Q: The target is a DNA replication complex GINS family protein, possibly just one domain: MLTFDKVRDMERLEKQSKKLQKMPEDVVEQLREYVKRKEKGEKTSSDITELENIKSTIKRFFELREGKIVSAALDTVRTGLPPENMTKSEETLFYRLTEEMKKYRESFFSELGRETAATPMYRVKKTLPTFVGPDMKSYSLKENDIINIPQPLDELLLKEGVIEKAG

The starting binder is a nanobody: QVQLQESGGGLVQAGGSLRLSCAASGSIGEIIMAGWYRQAPGKQREFVAISVGGSIAYAGSVKGRFTISRDNAKNTVYLQMNSLEPEDTAVYYCNVLDERAPYWGQGTQVTVSA

A model of the two together, with the target as the first chain:
Amino acid sequence: MLTFDKVRDMERLEKQSKKLQKMPEDVVEQLREYVKRKEKGEKTSSDITELENIKSTIKRFFELREGKIVSAALDTVRTGLPPENMTKSEETLFYRLTEEMKKYRESFFSELGRETAATPMYRVKKTLPTFVGPDMKSYSLKENDIINIPQPLDELLLKEGVIEKAG
Amino acid sequence: QVQLQESGGGLVQAGGSLRLSCAASGSIGEIIMAGWYRQAPGKQREFVAISVGGSIAYAGSVKGRFTISRDNAKNTVYLQMNSLEPEDTAVYYCNVLDERAPYWGQGTQVTVSA
Repeated sequence: MLTFDKVRDMERLEKQSKKLQKMPEDVVEQLREYVKRKEKGEKTSSDITELENIKSTIKRFFELREGKIVSAALDTVRTGLPPENMTKSEETLFYRLTEEMKKYRESFFSELGRETAATPMYRVKKTLPTFVGPDMKSYSLKENDIINIPQPLDELLLKEGVIEKAG
Repeated sequence: QVQLQESGGGLVQAGGSLRLSCAASGSIGEIIMAGWYRQAPGKQREFVAISVGGSIAYAGSVKGRFTISRDNAKNTVYLQMNSLEPEDTAVYYCNVLDERAPYWGQGTQVTVSA
């Protein structure tokens, strides 16, 4: 069960490090229940102040983690090294961010160097174990995945029936 | 356990030829993908050639000079390197994918003198 001191400790630990701190799987539910408990019943002026302080602390904690997720998405797009200690909802945000950042990067460098058609997306027909592509990046193909595969490998995999054009 | 052993590297004068071999030992399955990569001193590893089934592609810098091939009966992948240039000097690595896993060789040194 969360207390005000525990919520403050969560913010403090998150503020002290550049990396995401480990959280209980149900941290959002615990925060929700804690706020609900504090909102119930008659409140003194001291209770109202405490509730506002709790909400501010939760907001700061959220914003600290939000900023780290954005930074981690950039780092992952640049280096391929994913962060640790994300919650499930944070993973959803993280993967959506990395997808958009990759699209933007591909668009920018395509325009800078060449005039090319949009990079086609492919549906995987055959599962393959992890391998390294000609861009020196790792790929793991699972049947029915929708993925982007670099030239010239995409043409080879198309010819061999491993992938097909999506749409 | 599968191990890849490269051979055929060495010192050669510019314009010369070398043939690299990469023999797979152990319980390797059917080779789905095979490739050659190289790393020159102070540079990152780069793509040279890749084979998927019967389809082949090359890096632009080696196209027309290098030929990847394989002998599935011997589980061996080859790289024929013709018209070698000093810029081809590097450690060459083979990479093979079967249905279970990727495998890498230890690398073989190729040195092309002017």

How does it sit?

A: Every structure and binding effect here is computed, not measured. Numbering runs sequentially along each chain, without an antibody scheme, so residues above 114 are always the target's.

The binder's Ile32, Met33, Leu97 and Pro102 cover the target's stretch from Leu128 to Phe131. Framework residues Tyr37, Arg45, Phe47 and Trp104 meet Val132, Pro134, Met136 and Pro152. CDR2 lies against a helical patch bearing Pro152, Leu156, Leu157 and Glu160.

Q: Glu99 in CDR3 only grazes the target's Pro129. Does E99M help, hurt or make no difference?

A: It is predicted to be neutral, so the start remains the reference, the best design so far. Methionine merely brushes Thr127, Leu128 and Pro129, probably burying little surface.

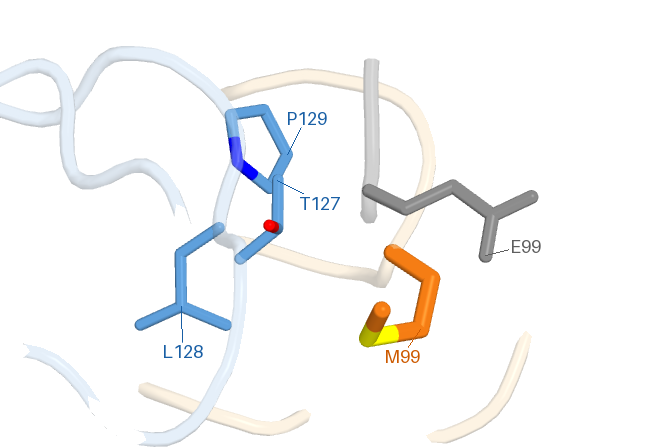
E99M near Thr127, Leu128 and Pro129, with the old side chain gray, the new one orange and target residues blue. Here and below, any dashes link polar atoms that lie close in one sampled model; only those that persist from model to model count as bonds in the text.

Q: Ser55 in CDR2 rests on Leu156 and hydrogen-bonds to Glu160. Would you estimate that S55M strengthens, weakens or preserves binding?

A: Weakens it, by this prediction. Methionine lies against Leu156 and Lys159 without that hydrogen bond, and Val52 loses Leu157. A larger side chain may fit poorly here.

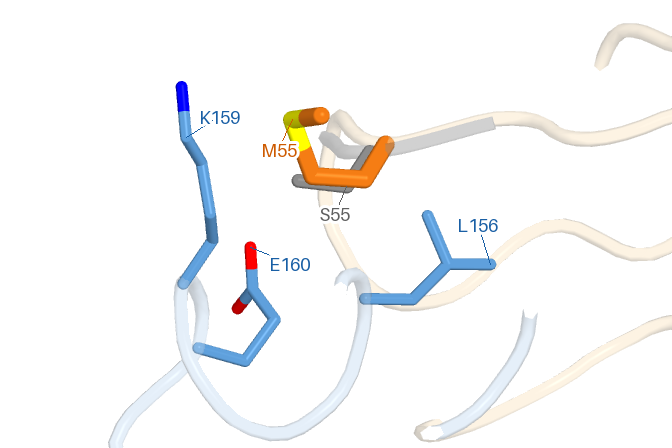
S55M with the target's Leu156, Lys159 and Glu160.

Q: Gly53 in CDR2 just reaches Glu160. Suppose G53R is present. Is the binder poorer?

A: No, it is modelled as about equally good. Arginine meets Glu160 but approaches the target's similarly charged Lys126, and Gly54 loses its backbone hydrogen bond to Glu160. These effects may cancel.

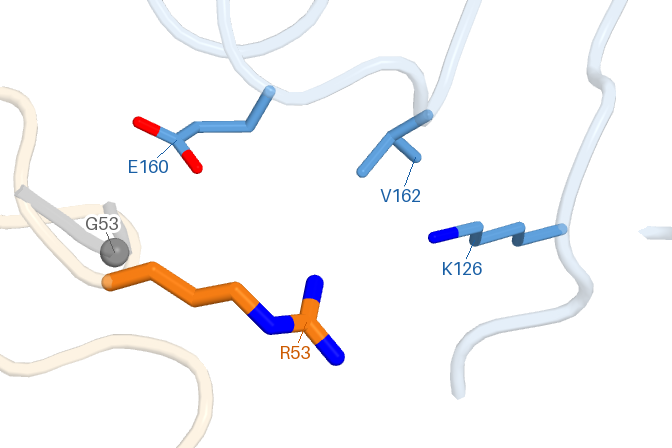
G53R with the target's Lys126, Glu160 and Val162.

Q: Met33 in CDR1 sits against Phe131. In CDR2, Ile56 skims Leu156 and Tyr58 has no lasting contact. What does M33I/I56Y/Y58L do to the strength of the complex?

A: It strengthens the predicted complex, and this variant becomes the reference. Ile33 keeps Phe131, while Tyr56 and Leu58 stay peripheral. Ile50 gains Pro134 and Leu97 gains Leu128, although Phe47 loses Pro152, Ser55 eases off Leu156 and Gly54 loses its bond to Glu160. Hydrophobic packing may improve overall, but no single mutation can take the credit.

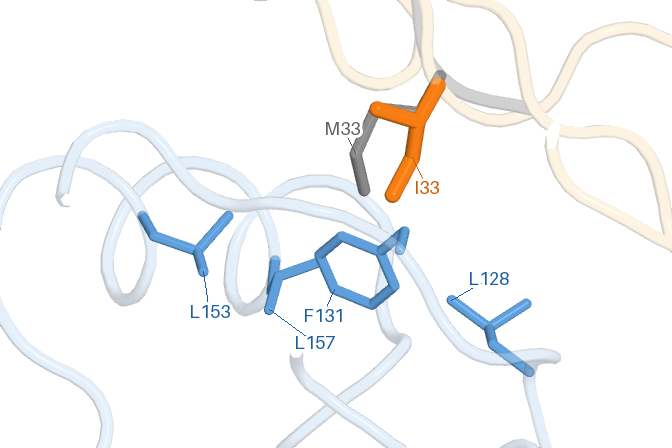
M33I with the target's Leu128, Phe131, Leu153 and Leu157.

Q: Glu99 still grazes Pro129. Does the E99I variant bind more tightly or more loosely than the reference?

A: Neither; it is expected to bind about as well and is not kept. Like methionine, isoleucine only skirts Thr127, Leu128 and Pro129, suggesting a tolerant edge position.

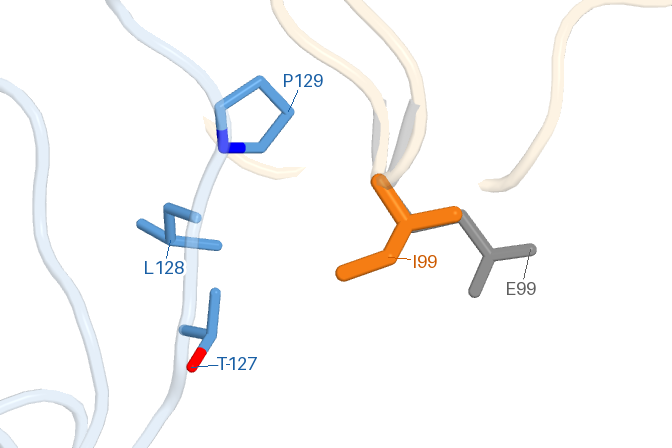
E99I with the target's Thr127, Leu128 and Pro129.

Q: Ile32 in CDR1 leans on Leu128. How do you rate I32P: helpful, harmful or neutral?

A: Harmful, in the prediction. Proline makes no stable contact, and the binder shifts. Ile31 and Gly54 pick up Glu160 and Asp98 forms a backbone hydrogen bond with Thr130, but these apparently cannot replace the hydrophobic contact. Proline may also distort the loop.

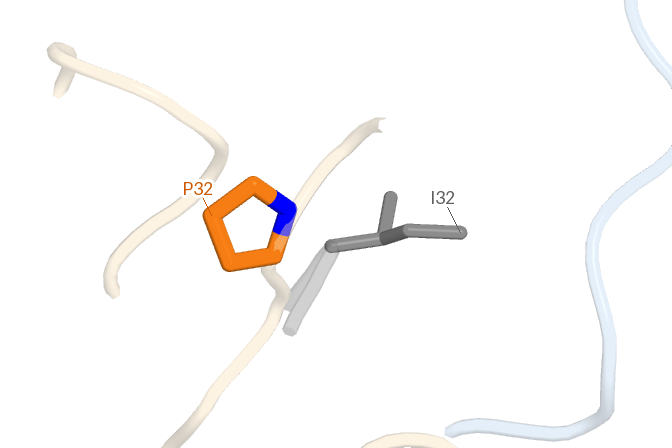
I32P, with the old binder laid onto the new pose.

Q: Leu97 in CDR3 nestles against Leu128, Pro129 and Phe131. What is your best estimate for binding with L97D?

A: Much weaker, as computed. Aspartate retains only Phe131, CDR1 contacts rearrange and Ile50 loses Pro134. Putting a charge in this nonpolar patch probably costs hydration with little in return.

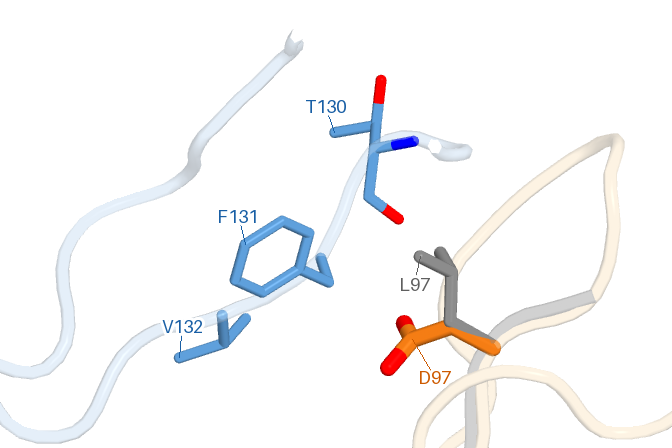
L97D with the target's Thr130, Phe131 and Val132, the old binder laid onto the new pose.

Q: Besides those Leu97 contacts, Val52 in CDR2 meets Leu156 and Glu160, and Ala101 in CDR3 brushes Pro129. Would V52I/L97F/A101S make a poorer binder?

A: Yes, a far poorer one is predicted. Ile52 touches Phe131, Leu156 and Leu157, Phe97 touches Thr130 and Phe131, and Ser101 has no steady partner. The binder moves, gaining hydrogen bonds to Glu160 but losing contacts from Ile32, Ile50 and Trp104. Extra bulk may be responsible, though the mutations cannot be separated.

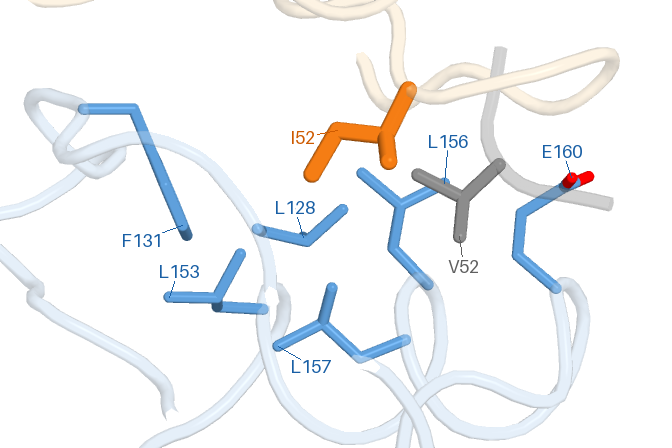
V52I with target residues including Phe131, Leu156, Leu157 and Glu160.

Q: Ala57 in CDR2 rests on Pro152, while Gly53 grazes Glu160 and Glu99 grazes Pro129. What does G53H/A57V/E99I do to the complex?

A: It weakens the modelled binding. His53 and Ser55 engage Glu160, Val57 adds Leu156 and Ile99 stays marginal, so the contacts do not explain the decline. E99I alone is neutral, which casts suspicion on the CDR2 pair.

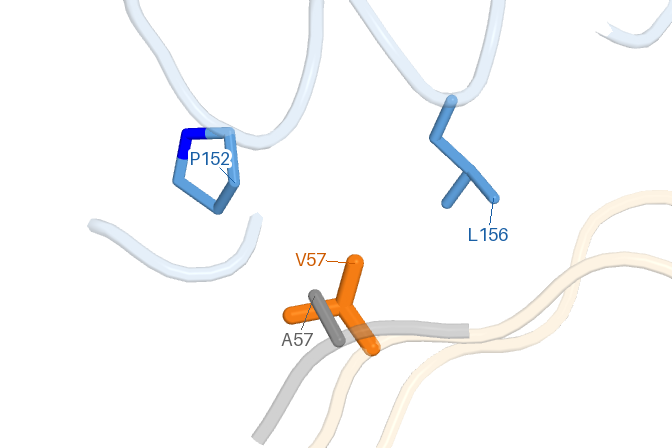
A57V with the target's Pro152 and Leu156.

Q: Ile50 in CDR2 contacts Pro134, Ala57 contacts Pro152, and Asp98 in CDR3 skims Pro129. Does I50L/A57P/D98P bind more tightly or more loosely than the reference?

A: Far more loosely, by prediction. No reliable placement emerges, so there are no contacts to interpret. Two new prolines could disrupt the backbone, but that is conjecture.

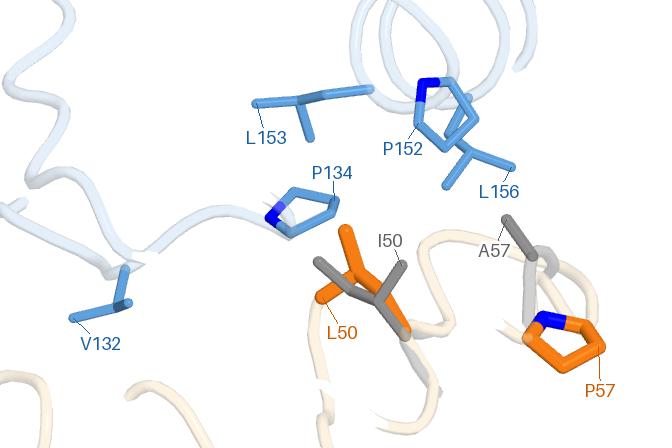
I50L and A57P laid onto the earlier pose, near target residues including Pro134 and Pro152.

Q: Staying with Ala57 on Pro152, does A57S help, hurt or change nothing?

A: It is computed to be neutral, and alanine stays. Serine also rests on Pro152, presumably being small enough for the same space.

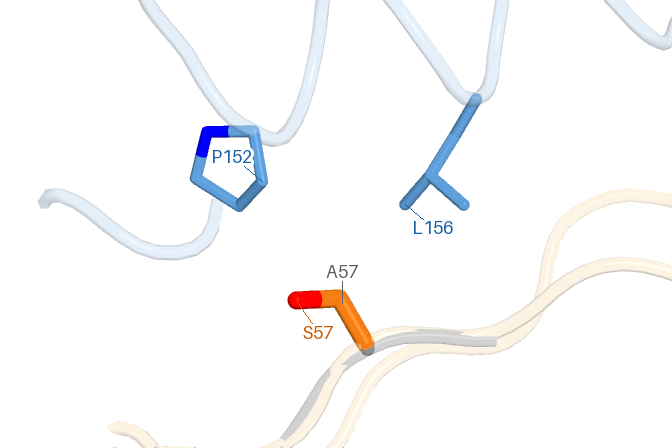
A57S with the target's Pro152 and Leu156, the old binder laid onto the new pose.

Q: In the reference, Ser55 lightly touches Leu156 and Lys159, Tyr56 grazes Leu156, and Leu58 has no regular partner. Do you expect S55T/Y56I/L58Y to strengthen, weaken or preserve binding?

A: The expectation is weaker binding. Thr55 presses on Leu156 and Lys159, the pose changes and Ala57 gains Leu156, while the restored Ile56 and Tyr58 remain peripheral. This echoes S55M, suggesting that bulk at 55 is unwelcome, though the two reversions may also matter.

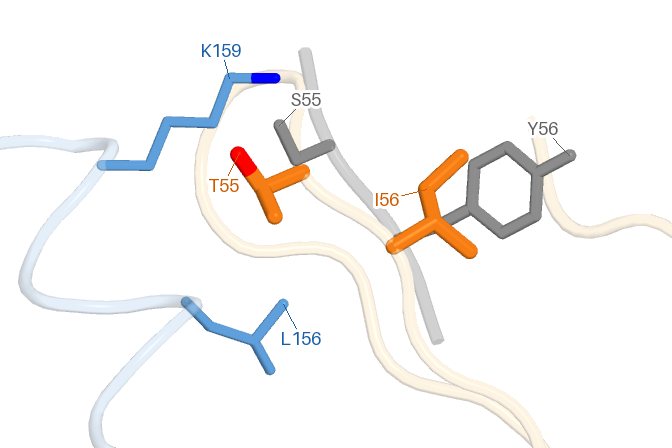
S55T and Y56I with the target's Leu156 and Lys159, the old binder laid onto the new pose.

Q: Arg100 in CDR3 hardly reaches Pro129. Suppose the binder carries R100V. Is it poorer?

A: No, predicted binding is about as before, and arginine stays. Valine is just as loosely engaged with Pro129, so this side chain probably contributes little.

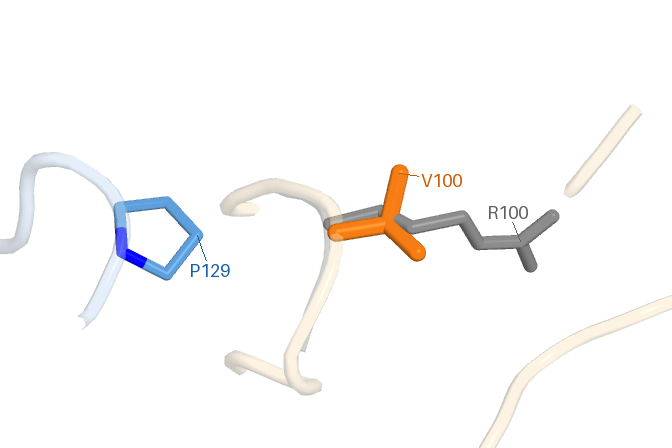
R100V with the target's Pro129.

Q: Pro102 in CDR3 now only brushes Pro129 and Thr130. What does P102E do to the strength of the complex?

A: It is predicted to strengthen it, and joins the reference. Glutamate lies against Phe131 and Val132 and hydrogen-bonds to the Val132 backbone. Its reach and flexibility likely let it use a polar group on this otherwise hydrophobic strand.

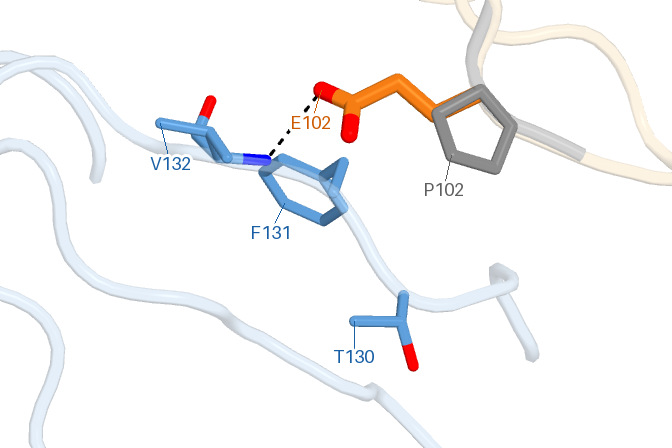
P102E with the target's Thr130, Phe131 and Val132, the old binder laid onto the new pose.

Q: Gly53 still just reaches Glu160. Is binding tighter or looser with G53A?

A: Neither, as modelled, so glycine stays. Alanine settles against Glu160 and Phe47 regains Pro152, but Ile50 loses Pro134, plausibly an even trade.

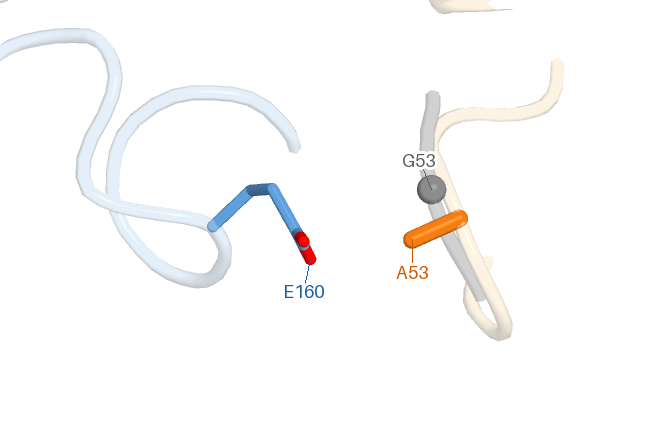
G53A with the target's Glu160.

Q: Which design is best overall?

A: The one carrying M33I/I56Y/Y58L/P102E: QVQLQESGGGLVQAGGSLRLSCAASGSIGEIIIAGWYRQAPGKQREFVAISVGGSYALAGSVKGRFTISRDNAKNTVYLQMNSLEPEDTAVYYCNVLDERAEYWGQGTQVTVSA

It is predicted to bind far better than the start, with moderate confidence in its interface.

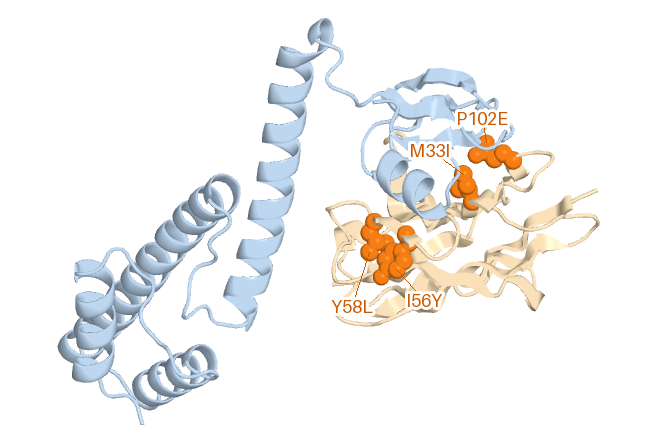
The final complex, with the target pale blue, the binder pale orange and side chains differing from the start as orange spheres.

Q: What does this target want from a binder?

A: The predictions favor aliphatic side chains over its Leu128, Pro129 and Phe131, supplied by Ile32, Ile33 and Leu97. They also favor hydrogen bonds to its Val132 backbone from Tyr37 and Glu102. Around these, Trp104 covers Val132, Phe47 and Ile50 cover Pro134, and Tyr37 and Arg45 meet Met136. Compact Val52 and Ala57 suit the helical patch.

Positions 53, 99 and 100 tolerate the single mutations tried, without gain. The predictions argue against aspartate at 97, proline at 32 and bulk at 55. Less certainly, since those mutations come in groups, they disfavor enlarging 52 and 97 together or placing prolines at 57 and 98.